The binder covered a surface of a DUF4160 domain-containing protein from a Flavobacteriales bacterium, made of strands and loops and lined with aromatic and acidic side chains. The binder was an antibody Fv, numbered here sequentially along each chain. All structures and binding outcomes were computed, with no experimental affinity data behind them.

Target sequence: MAPKAIKPDVEGYAFYFWSEEGAEPPHVHVNKGDGHAKWWLLPEPVEVYSYGFKKQERKRIYELINTHHGTIIKAWNSHFKRQ

Starting heavy and light chains: VH: DVQLQESGPSLVKPSQTLSLTCSVTGDTINSGFWSWIRKFPGNRLEYMGYVAYNGLLVYNPSLKSRISITRDTSKNQYYLDLNSVTTEDTATYYCANLQEFYWGQGTLVTVSA VL: DIVLTQSPATLSVTPGNSVSLSCRASQSVEKVLHWYQQKSHESPRLLIKYASDLESGIPSRFRGRGRGTRFRLSINSVETEDFGMYFCQQGFSEPYTFGGGTKLEIK

Modelled complex:
Amino acid sequence: MAPKAIKPDVEGYAFYFWSEEGAEPPHVHVNKGDGHAKWWLLPEPVEVYSYGFKKQERKRIYELINTHHGTIIKAWNSHFKRQ
Amino acid sequence: DVQLQESGPSLVKPSQTLSLTCSVTGDTINSGFWSWIRKFPGNRLEYMGYVAYNGLLVYNPSLKSRISITRDTSKNQYYLDLNSVTTEDTATYYCANLQEFYWGQGTLVTVSA
Amino acid sequence: DIVLTQSPATLSVTPGNSVSLSCRASQSVEKVLHWYQQKSHESPRLLIKYASDLESGIPSRFRGRGRGTRFRLSINSVETEDFGMYFCQQGFSEPYTFGGGTKLEIK
Repeated sequence: MAPKAIKPDVEGYAFYFWSEEGAEPPHVHVNKGDGHAKWWLLPEPVEVYSYGFKKQERKRIYELINTHHGTIIKAWNSHFKRQ
Repeated sequence: DVQLQESGPSLVKPSQTLSLTCSVTGDTINSGFWSWIRKFPGNRLEYMGYVAYNGLLVYNPSLKSRISITRDTSKNQYYLDLNSVTTEDTATYYCANLQEFYWGQGTLVTVSA
Repeated sequence: DIVLTQSPATLSVTPGNSVSLSCRASQSVEKVLHWYQQKSHESPRLLIKYASDLESGIPSRFRGRGRGTRFRLSINSVETEDFGMYFCQQGFSEPYTFGGGTKLEIK
């Protein structure tokens, strides 16, 4: 199961968590069409990888992650942490 | 051109700390993710962990109590310390950036009494 | 940990023939699966990134495909310089992992 970090999708971009108990830092996956990316969230958003997105799309994803940063962090904590 | 070069001792005694340096030229370690990877006899590769540009650390859980990755941005170098080594830590050690696919040449470290 | 299982372990081929190498992941890695070649005493050389993207400077006889858990590397008309070790690596989830490798050798 891949719970959404932002509802509804923003500009066609789906932001979601991979449903695994993670040894990984807080992160988010991004999908639109054939494009897929992974971003660490803390202390600031950092792109881990991206495929199938053009340069301008990658910039837009960064802007959207920053705009929704607090929401994404809250969703992460709600899904993966006990409290 | 980005180049990564490992340096350090080729022989380490059991129970000591294995310490290696990666010198990076052609790019700054203030950007990207800078990893250590090792290859055991028998061709098994193991990802050990990285330090990111902002100091974020990610370690392979299999090594978590023994590994330390640090950096010196003024020298554009990052480091591996592996504590309490045994002969099973004998391997060729690589520094690498797995996001940009840069690899060093590798350095063989033998753990032997 | 995501286990990558490569098969076969050894593949003997006459130059000029074509081969296909397999990498299976224990869970989905999407397309974040990379193929490397490593010859004796050399660093790994990237061939294919993100399952299907040929790295600049790599001959077009190398092709990759797959998504999810099943991936293949094909080499059309194997040349003598192609002999060596081949391994896959997933970058989808930490810890990143490598396959056990396929040795490509002359028949």

At the start, the heavy chain lay over target Pro25, Trp40, Val46 and Val48. The light chain covered target Tyr49 and Tyr51 and reached Trp18, Glu24, His29, His36 and Lys38. Each round tested a substitution against the parent sequence, meaning the best design so far.

## Round 1: heavy Tyr53Ser

Introducing heavy Tyr53Ser improved predicted binding. The tyrosine in CDR-H2 had rested against target Val46, which the serine only grazed. Neighbouring heavy Asn54, however, now met target Pro43 and hydrogen-bonded to the backbone of target Glu44. A smaller side chain probably let the loop settle closer, outweighing a lost hydrogen bond between light Arg67 and target Tyr51. This variant became the parent sequence.

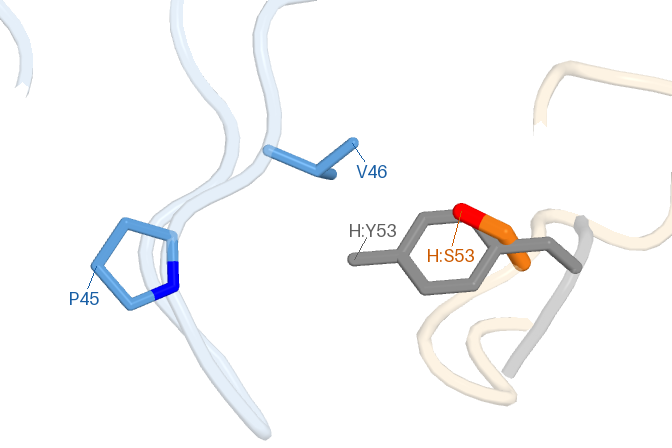
Heavy Tyr53Ser is shown near target Pro45 and Val46, with the old side chain gray, the new one orange and target residues blue. Each close-up shows one of several predicted models, with close polar atoms joined by dashes; only those that persist from model to model count as bonds in the text.

## Round 2: light Glu94Gln

With light Glu94Gln, modelled association was favored over the parent sequence. Both residues at this CDR-L3 position touched target Glu24 and Trp40 and made a backbone hydrogen bond to Glu24. Glutamine is shaped like glutamate but neutral, so the gain plausibly came from removing a negative charge beside an acidic residue. The substitution was carried forward.

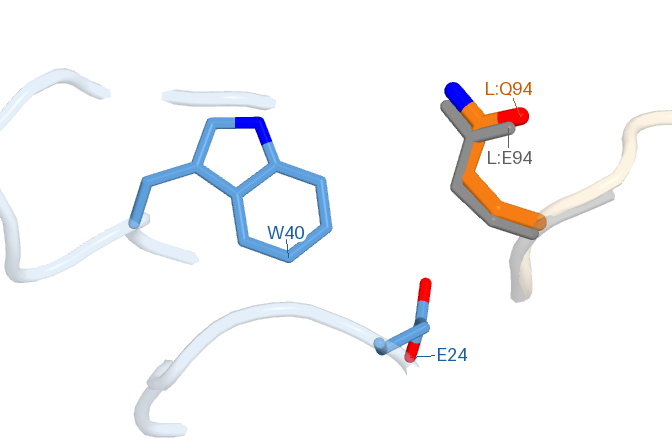
Light Glu94Gln is shown with target Glu24 and Trp40.

## Round 3: heavy Ser53Leu

The binder bearing heavy Ser53Leu underperformed the parent sequence in the prediction. Leucine restored close contact with target Val46, but heavy Asn54 lost its hold on target Glu44, and heavy Phe33 left target Glu47. As with the original tyrosine, bulk here seemed to cost the neighbours more than it contributed. Serine stayed.

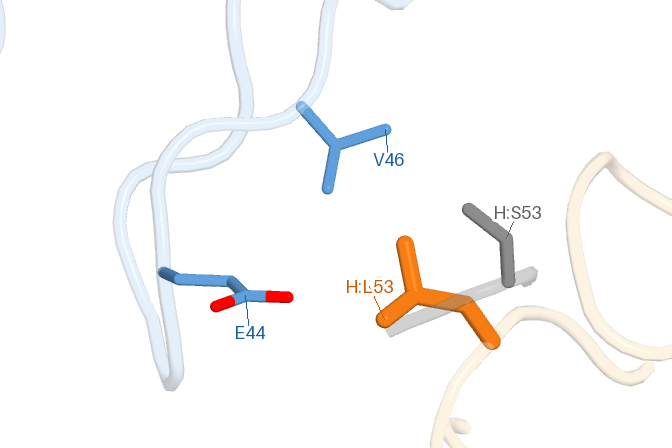
Heavy Ser53Leu is shown beside target Glu44 and Val46.

## Round 4: heavy Asn54His

Where heavy Asn54His was made, predicted affinity slipped. Asparagine had nestled against target Pro43, Glu44 and Val46 while bonding to the Glu44 backbone. Histidine still hydrogen-bonded to Glu44, but no longer to its backbone, and it lost Val46. The ring probably fitted this loop less well than the compact amide, which was retained.

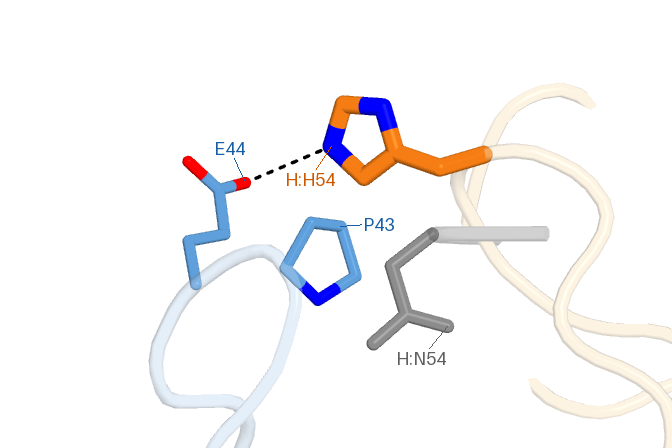
Heavy Asn54His is shown with target Pro43 and Glu44, the old binder laid onto the new pose.

## Round 5: heavy Tyr50Lys

Heavy Tyr50Lys decreased computed affinity. This CDR-H2 tyrosine had both leaned on target Trp40 and hydrogen-bonded to it, whereas lysine kept only the contact. The bond from heavy Asn54 to target Glu44 also disappeared. New contacts from heavy Val58 and Gln99 apparently did not compensate, and tyrosine stayed.

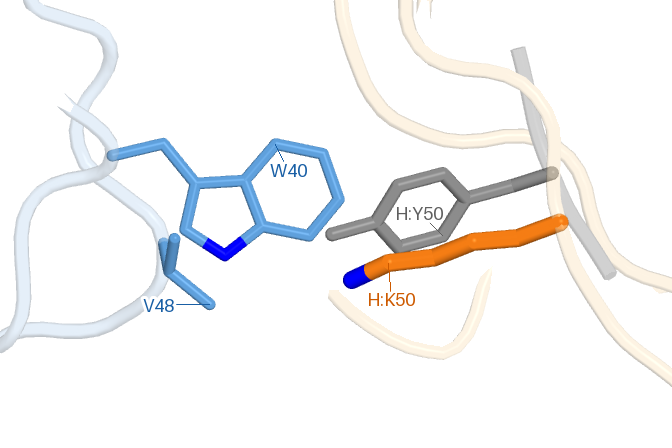
Heavy Tyr50Lys is shown near target Trp40 and Val48.

## Round 6: light Val32Ala

Introducing light Val32Ala weakened predicted binding sharply. Valine in CDR-L1 had touched both target Tyr49 and Tyr51, while alanine reached only Tyr49. Heavy Tyr50 and Asn54 also lost their hydrogen bonds to the target, suggesting that the branched side chain helped seat the whole Fv. The parent sequence was unchanged.

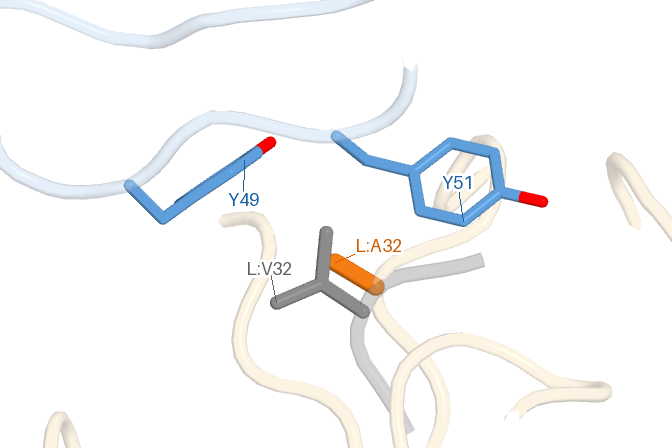
Light Val32Ala is shown with target Tyr49 and Tyr51.

## Round 7: light Tyr50Asp

For the binder carrying light Tyr50Asp, modelled association was strongly disfavored. This CDR-L2 tyrosine had lain against target Tyr49 and Tyr51. The variant could not be placed reliably on the target, so its contacts were unknown, though a short, charged group would be a poor stand-in for a ring among aromatics. It was discarded.

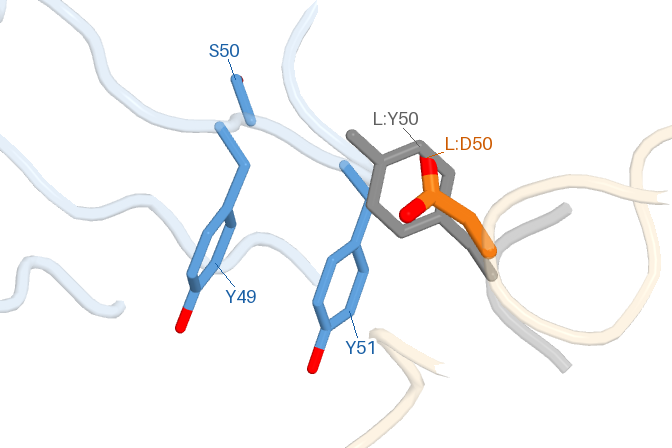
Light Tyr50Asp is shown near target Tyr49, Ser50 and Tyr51.

## Round 8: light Tyr50Phe

The binder bearing light Tyr50Phe fell short of the parent sequence in predicted binding. Phenylalanine still met both target tyrosines, but light Glu30 and Lys31 lost their hydrogen bonds to target Tyr51, and light Val32 lost touch with it. The hydroxyl may have helped position these neighbours, although it had no evident bond of its own to the target. Tyrosine was kept.

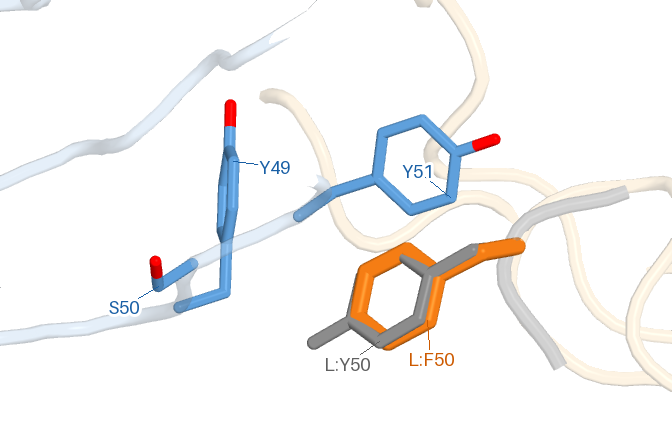
Light Tyr50Phe is shown alongside target Tyr49, Ser50 and Tyr51.

## Round 9: heavy Asn54Asp

With heavy Asn54Asp, predicted affinity dropped steeply. Aspartate kept the contact with target Pro43 but lost Val46 and the Glu44 backbone bond. Despite its similar shape, it lacks asparagine's side-chain hydrogen-bond donor, and it put a negative charge close to target Glu44, a likely source of repulsion. It was not adopted.

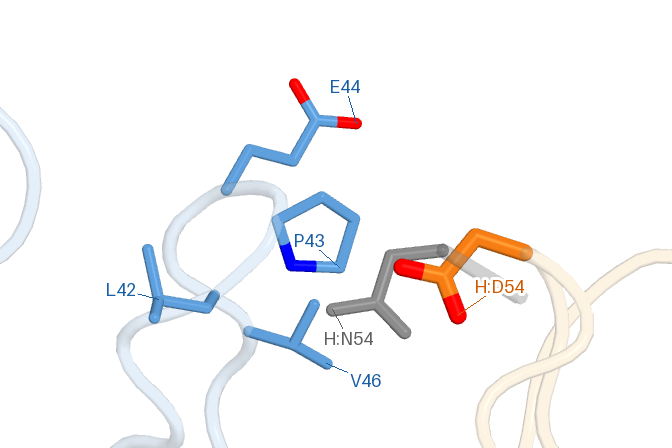
Heavy Asn54Asp is shown with target Leu42, Pro43, Glu44 and Val46.

## Round 10: light Val32Lys

Light Val32Lys greatly decreased computed affinity. No trustworthy bound arrangement emerged, so any explanation was tentative. A long, charged side chain probably could not occupy valine's place against target Tyr49 and Tyr51. Together with the alanine result, this pointed to a need for a mid-sized nonpolar residue, and valine remained.

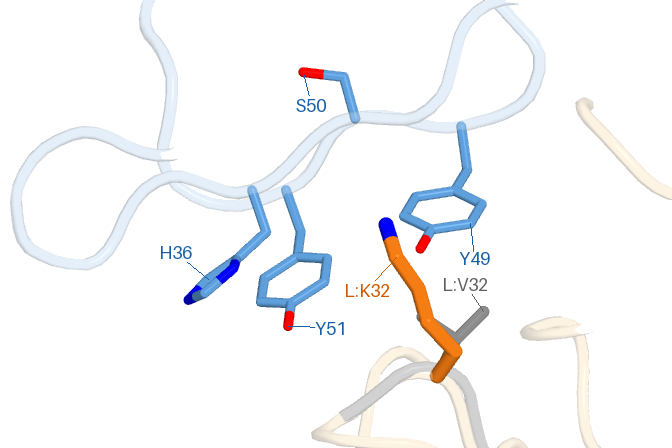
Light Val32Lys is shown near target His36, Tyr49, Ser50 and Tyr51, the variant laid onto the earlier design's pose.

## Round 11: light Lys31Met

Introducing light Lys31Met made predicted binding much weaker. Methionine kept this CDR-L1 position against target Tyr51 and added target His36, but the backbone hydrogen bond to Tyr51 was gone. Heavy Asn54 also let go of target Glu44. The added contact may have drawn the binder into a poorer position, and lysine was retained.

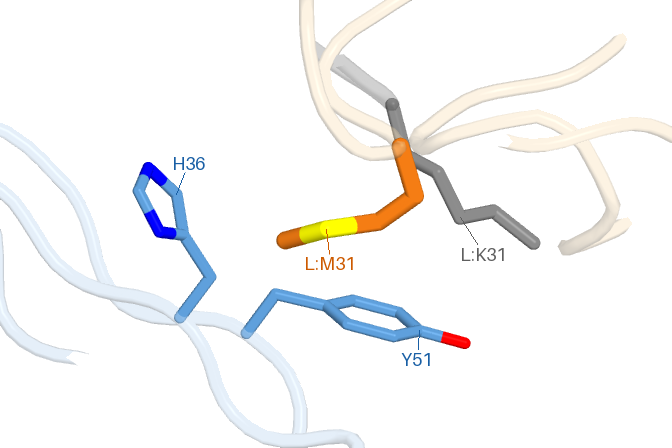
Light Lys31Met is shown with target His36 and Tyr51.

## Round 12: light Tyr50Leu

With light Tyr50Leu, modelled association was far less favorable than for the parent sequence. Leucine touched target Tyr51 but not Tyr49, and light Lys31 lost its backbone bond to Tyr51. Hydrophobicity alone seemed insufficient where a flat ring had spanned both tyrosines. The variant was set aside.

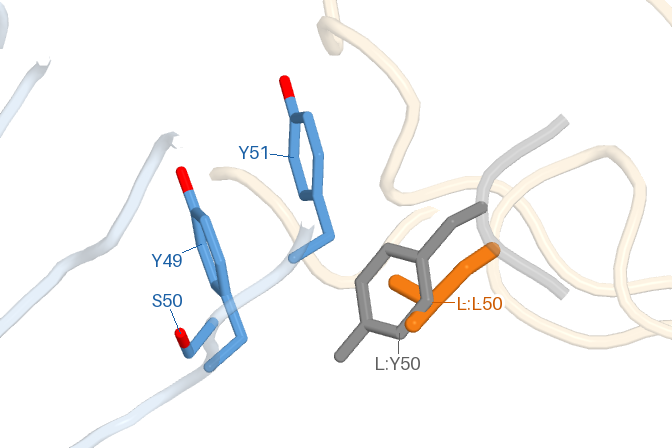
Light Tyr50Leu is shown beside target Tyr49, Ser50 and Tyr51.

## Round 13: light Ser28Thr

The binder bearing light Ser28Thr was predicted to perform about like the parent sequence. Serine in CDR-L1 had only brushed target Trp18, and threonine, larger by a methyl group, made fuller contact. That small addition at the rim apparently mattered little, so serine stayed.

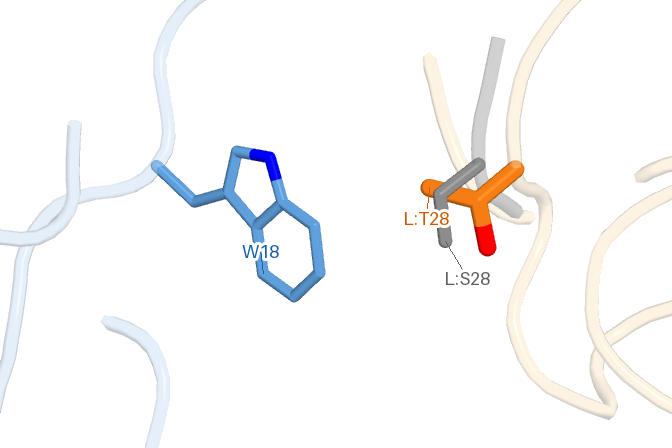
Light Ser28Thr is shown next to target Trp18.

## Round 14: heavy Asn54Ile

Where heavy Asn54Ile was made, predicted affinity declined. Isoleucine touched only target Pro43, and its side chain could form no hydrogen bond. Light Glu30 also lost its bond to target Tyr51. Like histidine and aspartate, isoleucine gave up Val46 and the Glu44 backbone bond, which likely explained the preference for asparagine. The parent sequence stood.

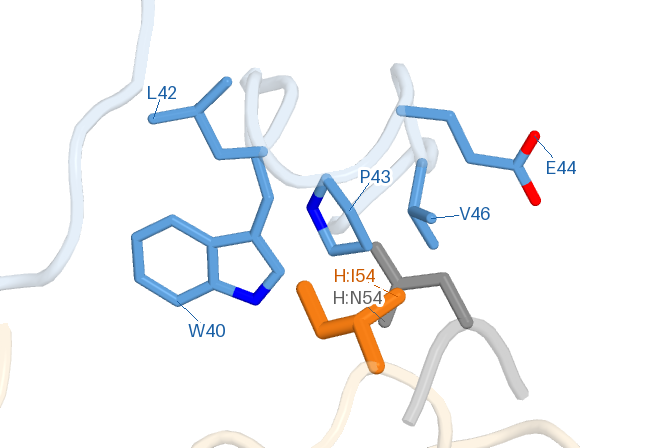
Heavy Asn54Ile is shown with target Trp40, Leu42, Pro43, Glu44 and Val46.

## Round 15: heavy Tyr50His

Heavy Tyr50His lowered computed affinity. Like lysine, histidine stayed against target Trp40 without hydrogen-bonding to it, and heavy Asn54 again lost target Glu44. A shorter ring probably could not reproduce the reach of the tyrosine hydroxyl, and the substitution was dropped.

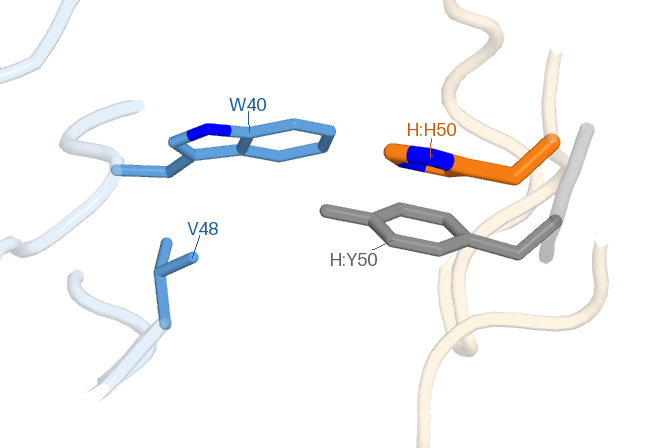
Heavy Tyr50His is shown near target Trp40 and Val48.

## Round 16: light Tyr50Lys

Introducing light Tyr50Lys greatly weakened predicted binding. Lysine touched target Tyr51 and found a hydrogen bond to the backbone of target Ser50, but abandoned target Tyr49. As with leucine, contact with Tyr51 seemed unable to replace a ring lying against both tyrosines. The parent sequence was kept.

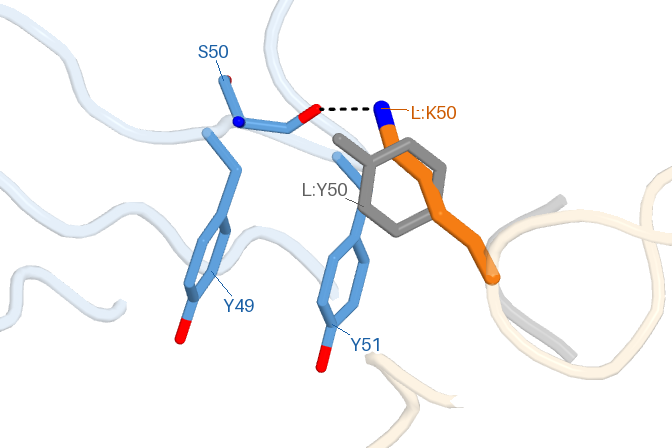
Light Tyr50Lys is shown with target Tyr49, Ser50 and Tyr51.

## Round 17: heavy Gln99Lys

For the binder carrying heavy Gln99Lys, modelled association was favored over the parent sequence. Glutamine in CDR-H3 had scarcely reached target Val48. Lysine lay against it, formed a salt bridge with target Glu47 and hydrogen-bonded to that residue's backbone. Light Ser93 also gained a hydrogen bond to target Glu21. These gains apparently outweighed the nearby positive charge of target Arg58, and the substitution was kept.

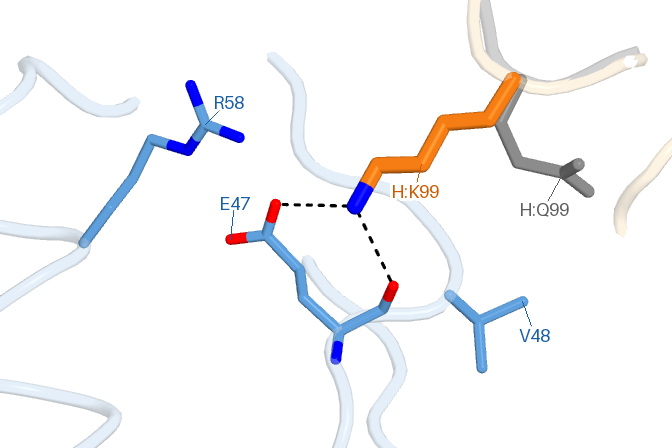
Heavy Gln99Lys is shown with target Glu47, Val48 and Arg58.

## The final design

The best design combined heavy Tyr53Ser/Gln99Lys with light Glu94Gln. It was predicted to bind far better than the starting design, with a confidently modelled interface.

Final heavy and light chains: VH: DVQLQESGPSLVKPSQTLSLTCSVTGDTINSGFWSWIRKFPGNRLEYMGYVASNGLLVYNPSLKSRISITRDTSKNQYYLDLNSVTTEDTATYYCANLKEFYWGQGTLVTVSA VL: DIVLTQSPATLSVTPGNSVSLSCRASQSVEKVLHWYQQKSHESPRLLIKYASDLESGIPSRFRGRGRGTRFRLSINSVETEDFGMYFCQQGFSQPYTFGGGTKLEIK

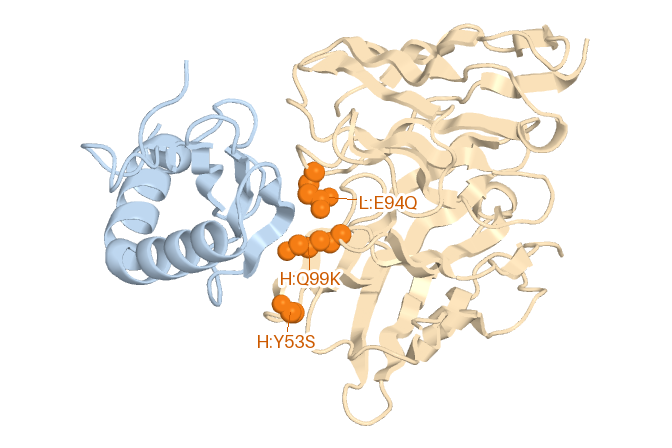
The whole final complex is shown with the target pale blue, the binder pale orange and the side chains that differ from the start as orange spheres.

## What the target wants

Around target Tyr49 and Tyr51, the predictions favored tyrosine at light 50, valine at light 32 and lysine at light 31. Losing the ring, or shrinking or charging the valine, was especially costly. Target Trp40 was best served by a hydrogen-bonding tyrosine at heavy 50, with heavy Phe33 and Leu56 alongside, though those two were never varied. Near target Pro43 to Val46, the models preferred a small residue at heavy 53 and asparagine at heavy 54 to bond with the target backbone.

The target's glutamates favored a neutral amide at light 94 beside Glu24 and a lysine at heavy 99 to pair with Glu47. The predictions argued against acidic side chains facing target Glu24 or Glu44, and against adding a local contact at the expense of neighbouring hydrogen bonds.